Target, a nuclear transport factor 2 family protein from Actinomycetes: MTDVPVEALEERRRRALLSGDAAELARLMDEDCVYIHSSGFIDSGRNMIDKIERGDVRYHRLDFADESVHHLPTTTVFVYRQIADMELKGLPHGSDTLCSAVWATDAAGGARLISFHSAFMERAA

Starting design, a 66-residue minibinder: SDELRIYEVEWLQVRRTGIIIHFGGKAYLFAYDEDTKEYYKKEYDVEEDDLPEFFADLDIKPKQLN

Folding the sequences together gives this model.
Amino acid sequence: MTDVPVEALEERRRRALLSGDAAELARLMDEDCVYIHSSGFIDSGRNMIDKIERGDVRYHRLDFADESVHHLPTTTVFVYRQIADMELKGLPHGSDTLCSAVWATDAAGGARLISFHSAFMERAA
Amino acid sequence: SDELRIYEVEWLQVRRTGIIIHFGGKAYLFAYDEDTKEYYKKEYDVEEDDLPEFFADLDIKPKQLN
Repeated sequence: MTDVPVEALEERRRRALLSGDAAELARLMDEDCVYIHSSGFIDSGRNMIDKIERGDVRYHRLDFADESVHHLPTTTVFVYRQIADMELKGLPHGSDTLCSAVWATDAAGGARLISFHSAFMERAA
Repeated sequence: SDELRIYEVEWLQVRRTGIIIHFGGKAYLFAYDEDTKEYYKKEYDVEEDDLPEFFADLDIKPKQLN
């Protein structure tokens, strides 16, 4: 029994976001994934993939840093800092967030992203 | 709905503020970015029921003025 290969899965997800590859995202994300944006708005995985596909979210730079991996029997939690240059509905935007991604395995050994949450990096006063 | 709604908006992660006027299934955005000194004017097709998601998609915090 091997751990979820989360580093490889997350690199696939990062590249799919950068290229806008909705089909690859659909292979990685559960369609009912709970996707919590830093605003507190909750998307389904399907809705998030659709937004990428139609260009409402477009990444130009997407860097992951300060990664940590937390293995459990059927799940793995990936925590990281995400720094992005992007467009949101055609407006230039940047973000710097602390993120957690939860991957779950099924009985066949496949893995899917089932939860994602981003939060603002706390700024010093 | 044909009700006119006006929102003051702030971006959550950048120093940008503006207004959104919503009427007749359209949102009209007027914004100013304090760091880049750029003005933005955009029009979007968005129904009233979709406004909460629309605000989240733009990464903004709205305050209805009317």

The site lies mainly on the target's strands, including Phe41, Asp43, Leu88, Leu91 to Asp96 and Phe120. Loop residues Ser38, Ser39 and Lys89 and helical Lys51 complete it. Nothing here comes from binding experiments: every structure and every effect is a prediction. Each candidate is made from, and compared with, the best design so far, called the template.

## Candidate 1

Q: What does Y39E/P52E/A56G do to the starting design?

A: It is predicted to boost binding, and it becomes the template. In the binder's helix, Ala56 rests against the target's Phe41, whereas Gly56 makes a backbone hydrogen bond to the target's Ser39. The binder's Asp59 also gains a hydrogen bond to the target's Ser38. Binder position 39 has no lasting contact, and 52 only grazes Phe41, before and after. Losing a methyl group may let the helix settle closer, though no mutation is tested alone.

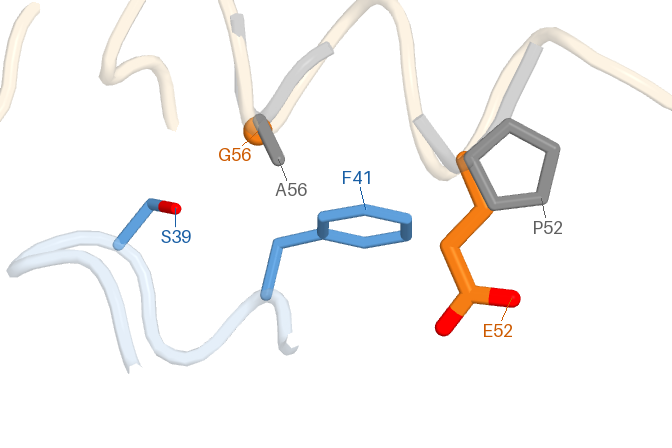
A56G and P52E near the target's Ser39 and Phe41, with old side chains gray, new ones orange and target residues blue. Dashes in these pictures mark polar contacts in a single prediction; the discussion ignores those that don't recur across predictions.

## Candidate 2

Q: How does D57I/L58F, in the helix, fare?

A: The pair is predicted to diminish binding sharply. The binder's Asp57 forms salt bridges with the target's Lys51 and Lys89; isoleucine touches both but cannot pair with their charges. Phe58 extends the binder's reach from Lys89 to the target's Leu88 and Leu91, while hydrogen bonds to the target's Ser38 and His93 disappear. The added hydrophobic contact apparently cannot repay the polar losses.

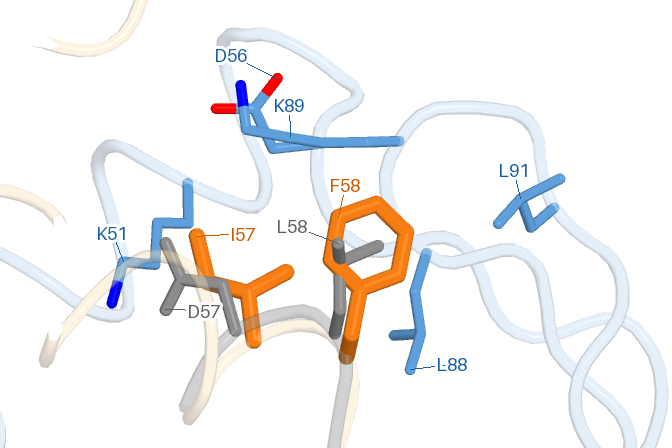
D57I and L58F with the target's Lys51, Leu88, Lys89 and Leu91.

## Candidate 3

Q: What comes of R16K/D59L?

A: Together they are predicted to diminish binding greatly. The binder's Lys16 keeps arginine's hydrogen bond to the backbone of the target's Pro92. Leu59 gives up aspartate's hydrogen bonds to the target's Ser38 and His93 and lies against Leu88 and His93. The binder's Gln13 shifts from the target's Ser38, His93 and Ser95 toward the Met121 backbone. These trades do not reveal which mutation is costly.

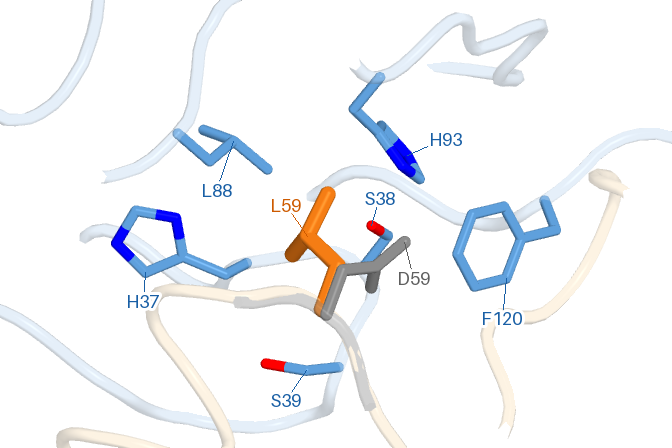
D59L among the target's Ser38, Ser39, Leu88, His93 and Phe120.

## Candidate 4

Q: What happens with F54R/D59F?

A: This candidate is predicted to diminish binding severely, and it cannot be placed reliably on the target. In the template, the binder's Phe54 leans on the target's Lys89, and Asp59 hydrogen-bonds to the target's Ser38 and His93. Arginine would bring a positive charge near that lysine, and phenylalanine may be too bulky for position 59.

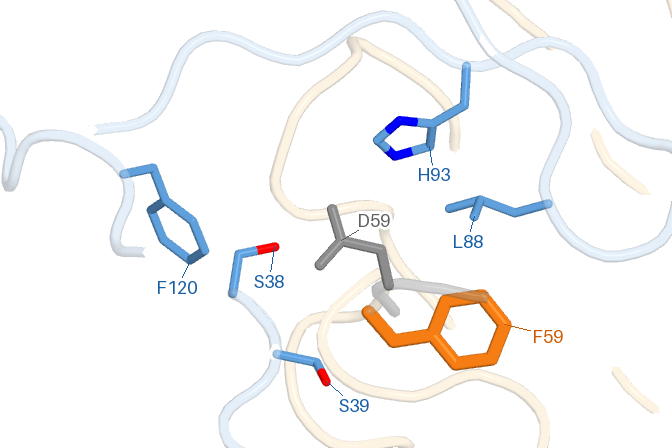
D59F overlaid on the template's pose, near the target's Ser38, Leu88 and His93.

## Candidate 5

Q: Where does Q13N/Y40L/K42A lead?

A: The three are predicted to diminish binding. The binder's Asn13, shorter than glutamine, still reaches the target's Ser38 and Ser95 but loses His93, Phe120 and the Asp96 backbone. On the binder's fourth strand, Tyr40 and Lys42 cover the target's Leu91, with Tyr40 also on Pro92; their replacements hardly reach that patch. Smaller side chains probably leave too little surface buried.

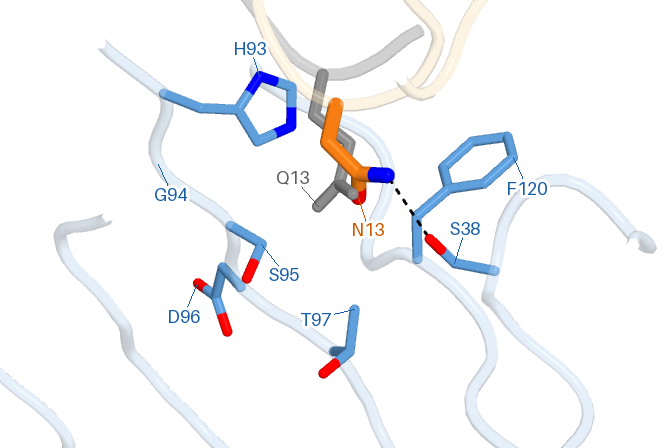
Q13N with the target's Ser38, His93, Ser95, Asp96 and Phe120.

## Candidate 6

Q: What is the effect of Y44T/E53D/L58K?

A: It is predicted to diminish binding heavily, leaving no dependable model of the complex. The binder's Tyr44 hydrogen-bonds to the backbone of the target's Lys89, and threonine is probably too short to do so. Asp53 shortens the binder side chain that pairs with the target's Lys51, while Lys58 puts a like charge where leucine touches Lys89. Any of these could contribute.

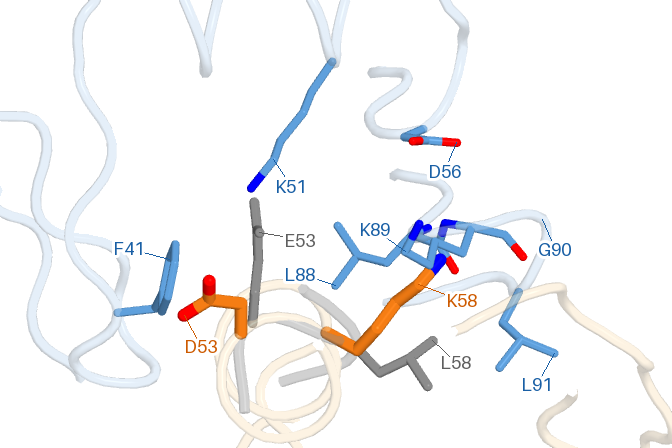
E53D and L58K overlaid on the template's pose, with the target's Phe41, Lys51 and Lys89.

## Candidate 7

Q: How about L29E/Y44F/F54M?

A: This set is predicted to diminish binding markedly, and its position on the target is uncertain. The binder's Leu29, on the third strand, touches the target's Leu91, a poor neighbor for a charged glutamate. Binder residues Tyr44 and Phe54 both meet the target's Lys89; one loses its hydroxyl and the other its ring, which may loosen that hold.

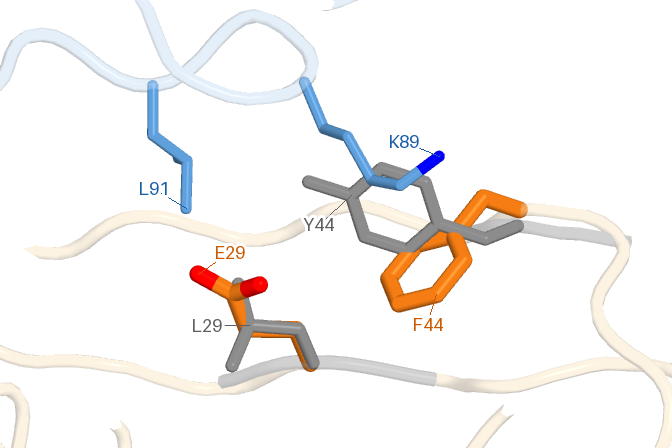
Y44F and L29E overlaid on the template's pose, beside the target's Lys89 and Leu91.

## Candidate 8

Q: What does L29E/L58H/D59S bring?

A: The combination is predicted to diminish binding greatly, with no trustworthy pose. Polar residues replace the binder leucines that touch the target's Leu91 and Lys89, and Ser59 may fall short of aspartate's partners, the target's Ser38 and His93. L29E is shared with candidate 7, which makes it a suspect without proving its part.

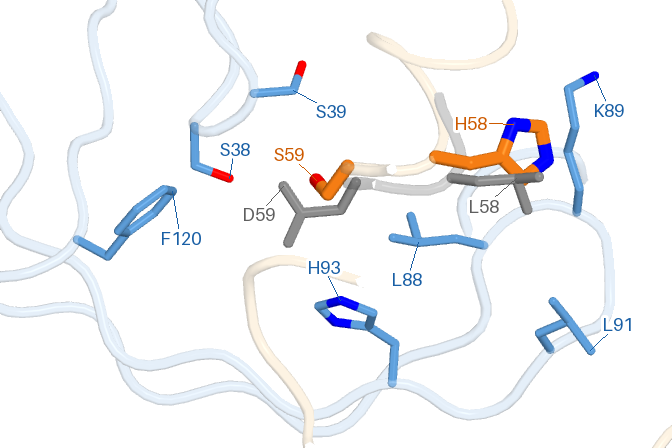
D59S and L58H overlaid on the template's pose, near the target's Ser38, Lys89 and His93.

## Candidate 9

Q: What do the two aromatic mutations L12F/L58Y do?

A: They are predicted to diminish binding substantially. The binder's Phe12 touches the target's Ser39 and Phe120 just as leucine does, and Tyr58 adds the target's Leu88 to its Lys89 contact. The binder's Gln13 exchanges the target's Ser38, His93 and Ser95 for the Met121 backbone. The rings may fit awkwardly, but the contacts alone do not explain so large a loss.

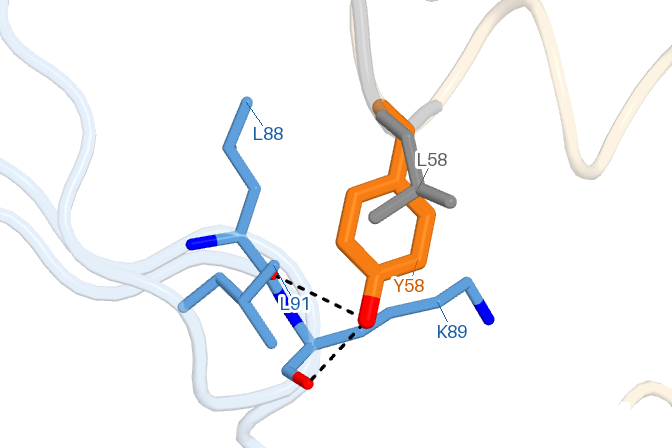
L58Y with the target's Leu88, Lys89 and Leu91.

## Candidate 10

Q: How does Q13S/V14M/Y40W turn out?

A: It is predicted to diminish binding by a wide margin. In the binder's loop, Ser13 hydrogen-bonds to the target's His93 and Gly94 backbone, in place of glutamine's bonds to Ser38 and the Asp96 backbone. Binder position 14 moves from Gly94 to His93, and Trp40 keeps tyrosine's contacts with the target's Leu91 and Pro92. The binder's Gly56 loses its bond to the target's Ser39, so the rearranged loop may seat the binder less well.

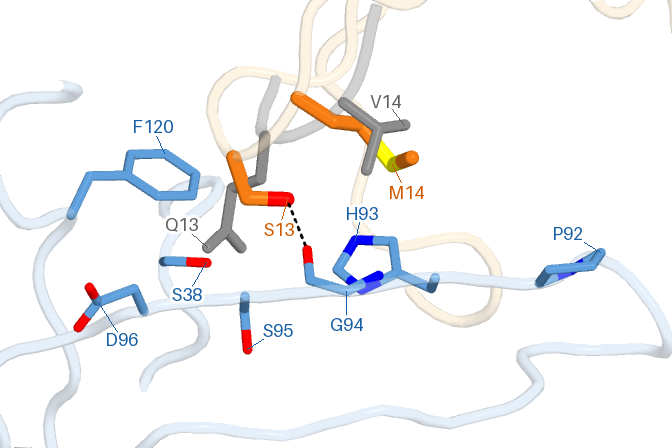
Q13S and V14M with the target's Ser38, His93, Gly94 and Asp96.

## Candidate 11

Q: What follows from E8I/R15P?

A: These mutations are predicted to diminish binding strongly. Neither binder position holds a steady contact with the target, before or after, so contacts offer no explanation. Proline restricts the backbone and might distort the loop carrying the binder's Leu12 and Gln13, although Ile8, on the first strand, could also matter.

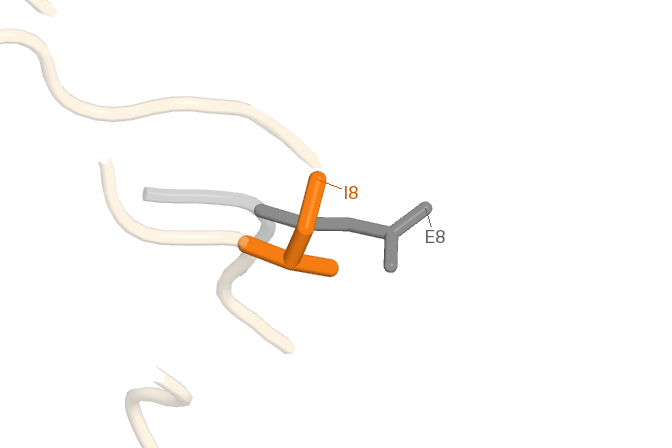
E8I, with no target residue close enough to be drawn.

## Candidate 12

Q: What is the result of L12V/L29Y/D57S?

A: The trio is predicted to diminish binding severely, and no convincing pose emerges. The binder's Ser57 lacks the charge that pairs aspartate with the target's Lys51 and Lys89. Val12 has less reach than leucine toward the target's Ser39 and Phe120, and Tyr29 adds bulk beside the target's Leu91. The lost charge is a plausible cause, as in candidate 2.

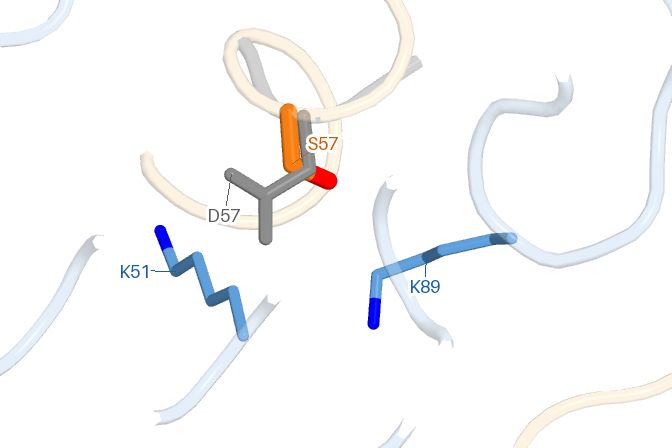
D57S overlaid on the template's pose, with the target's Lys51 and Lys89.

## Candidate 13

Q: What does F30E/D59L do?

A: This pair is predicted to boost binding and is carried forward as the template. The binder's Leu59 trades two hydrogen bonds for a seat against the target's Ser39, Leu88 and His93, and the binder's Val14 now touches His93 too. Binder position 30, on the third strand, has no lasting target contact either way.

Candidate 3 also carries D59L, and in both the binder's Gln13 leaves the target's Ser38, His93 and Ser95. The opposite outcomes therefore point to the partner mutations: R16K may hurt, F30E may help indirectly, or both.

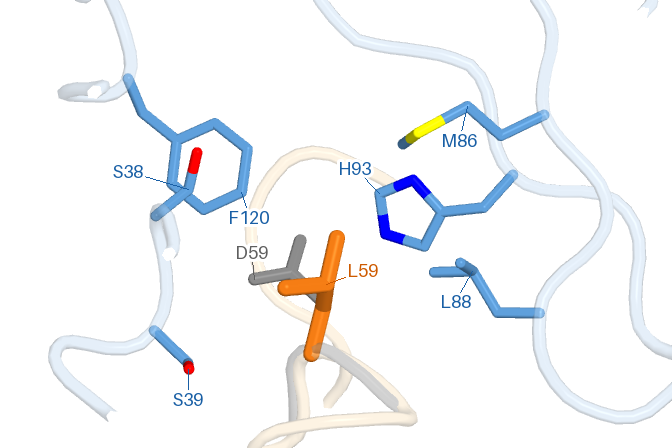
D59L among the target's Ser39, Met86, Leu88, His93 and Phe120.

## Candidate 14

Q: How does L12E/L59D compare?

A: It is predicted to diminish binding. The binder's Asp59 recovers hydrogen bonds to the target's Ser38 and His93 and adds one to the Ser39 backbone, but leaves Leu88. Glu12 keeps the target's Phe120 and loses Ser39, as does the binder's Gly56 its bond to that serine. Burying leucines here seems worth more than the hydrogen bonds, though the two mutations are not separated.

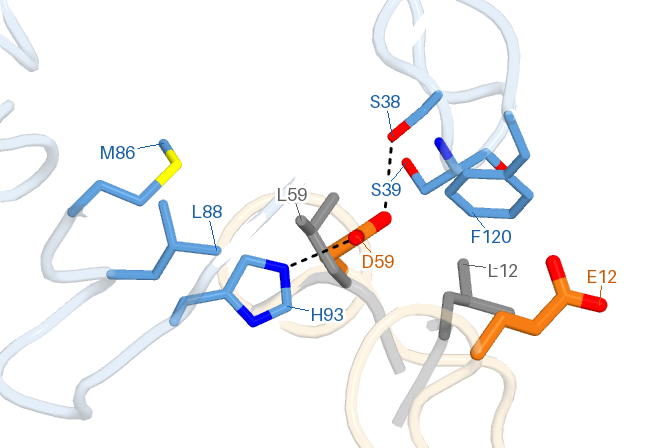
L59D and L12E with the target's Ser38, Ser39, Leu88, His93 and Phe120.

## Candidate 15

Q: What happens with Q13K/D57G?

A: The two are predicted to diminish binding sharply. The binder's Gln13 hydrogen-bonds to the backbone of the target's Asp96 and Met121, whereas lysine keeps only the Phe120 contact. Gly57 abandons the salt bridge to the target's Lys51 and merely brushes Leu88. Two polar anchors go at once, which probably accounts for the drop.

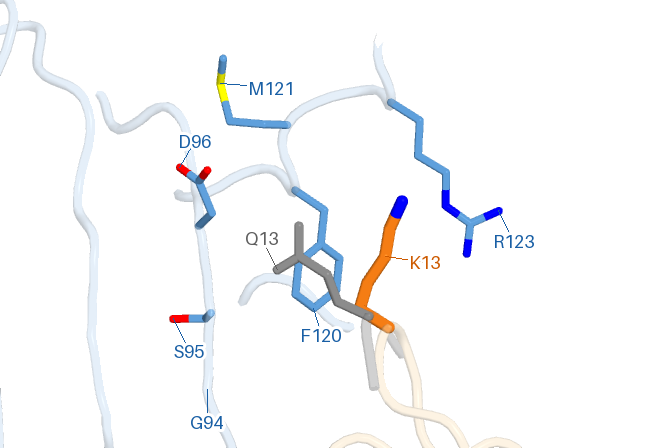
Q13K near the target's Asp96, Phe120, Met121 and Arg123.

## Candidate 16

Q: What comes of R16Q/K42E/D57V?

A: This candidate is predicted to diminish binding greatly, and its placement is unreliable. Gln16 may not reach the backbone of the target's Pro92 as the binder's arginine does. Glu42 reverses the charge of a binder side chain lying on the target's Leu91, and Val57 cannot form a salt bridge with the target's Lys51. Their shares remain unknown.

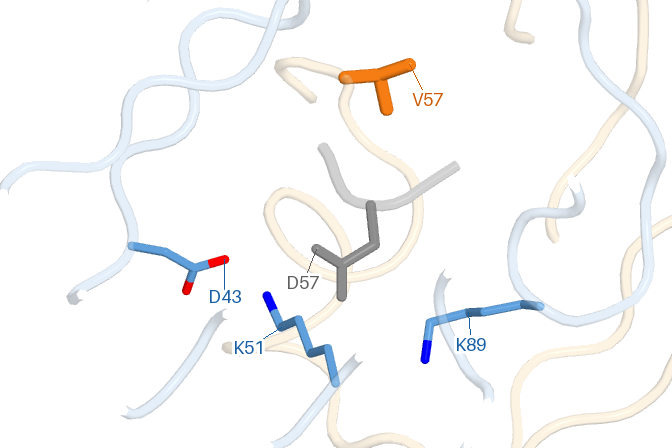
D57V overlaid on the template's pose, with the target's Asp43, Lys51 and Lys89.

## Candidate 17

Q: How does L12I/E53Q/L59F fare?

A: It is predicted to diminish binding heavily, with no settled pose. The binder's Gln53 loses the charge that pairs glutamate with the target's Lys51; easing repulsion from the target's Asp43 does not rescue the candidate. Ile12 changes the shape facing the target's Phe120. Phe59, also present in candidate 4, may crowd the space by the target's Leu88 and His93.

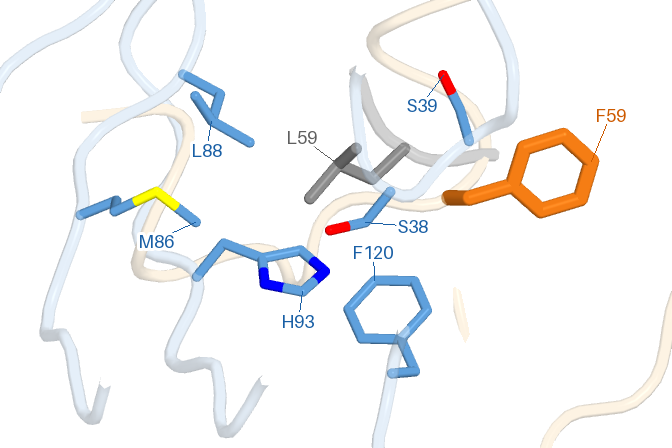
L59F overlaid on the template's pose, near the target's Ser39, Leu88 and His93.

## Candidate 18

Q: What is the effect of W11L/R16Y/L58E?

A: The set is predicted to diminish binding, and the binder adopts a different pose. Binder position 11 moves from the target's His93 to Leu88. Tyr16 keeps the bond to the target's Pro92 backbone and adds Leu91 and His93. Glu58 leaves the target's Lys89 for Phe41, hydrogen-bonding with Asn47 and Lys51 but approaching the like-charged Asp43. With the whole binder shifted, no single contact explains the loss.

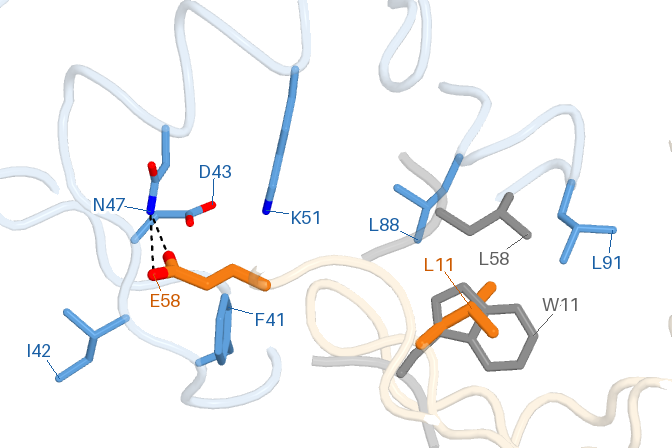
L58E and W11L with the target's Phe41, Asp43, Asn47, Lys51 and Leu88, the template laid onto the new pose.

## Candidate 19

Q: What does Y44F/F54L do?

A: The pair is predicted to diminish binding strongly. The binder's Phe44 still touches the target's Lys89 but has no hydroxyl to bond with its backbone. Leu54 keeps Lys89 and adds the target's Leu88, while the binder's Asp57 and Leu58 both lose Lys89. The hydroxyl and the ring at position 54 may jointly hold this target loop in place.

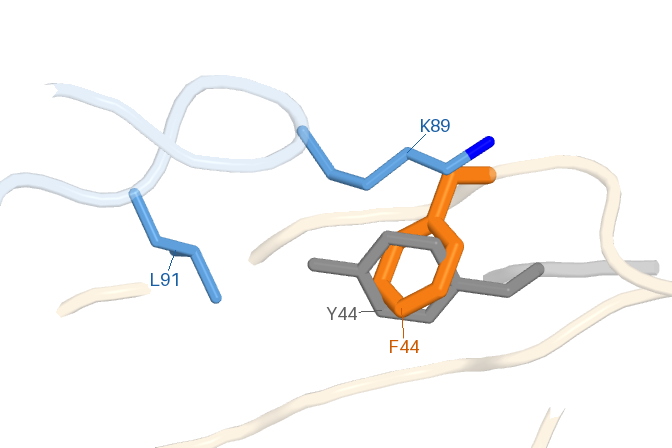
Y44F beside the target's Lys89 and Leu91.

## The final design

The best design overall is candidate 13, which carries F30E/Y39E/P52E/A56G/D59L. It is predicted to bind far better than the start, and its interface is modelled with confidence.

Final sequence: SDELRIYEVEWLQVRRTGIIIHFGGKAYLEAYDEDTKEEYKKEYDVEEDDLEEFFGDLLIKPKQLN

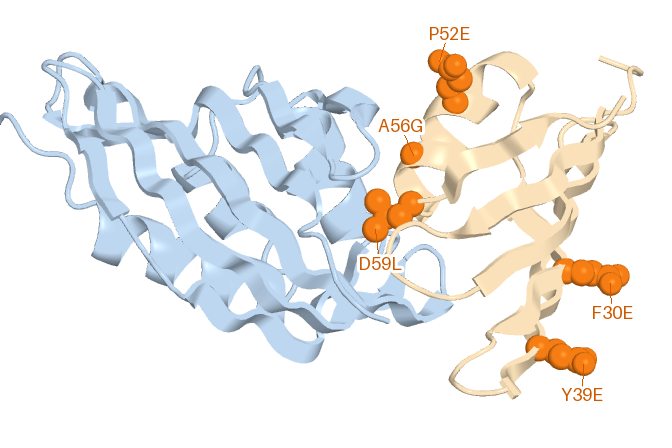
The whole final complex, with the target pale blue, the binder pale orange and side chains that differ from the start as orange spheres.

## What this target wants

The predictions favor acidic residues at binder positions 53 and 57, facing the target's Lys51. Around the target's Lys89 they favor Tyr44, with its hydroxyl, beside Phe54 and Leu58. The target's Leu91 and Pro92 suit the long binder side chains Tyr40 and Lys42, with Arg16 bonding to the Pro92 backbone.

Near the target's Ser39, His93 and Phe120, the favored binder residues are Leu12, a Gln13 that reaches the target's backbone, and a Gly56 that bonds to Ser39. Leu59 is favored when accompanied by Glu30 and Arg16.

The predictions argue against removing the helix's negative charges, trimming the side chains over Leu91, putting rings or charges at binder position 58, and placing phenylalanine at 59. Because every candidate combines mutations, these preferences are inferences from groups of changes.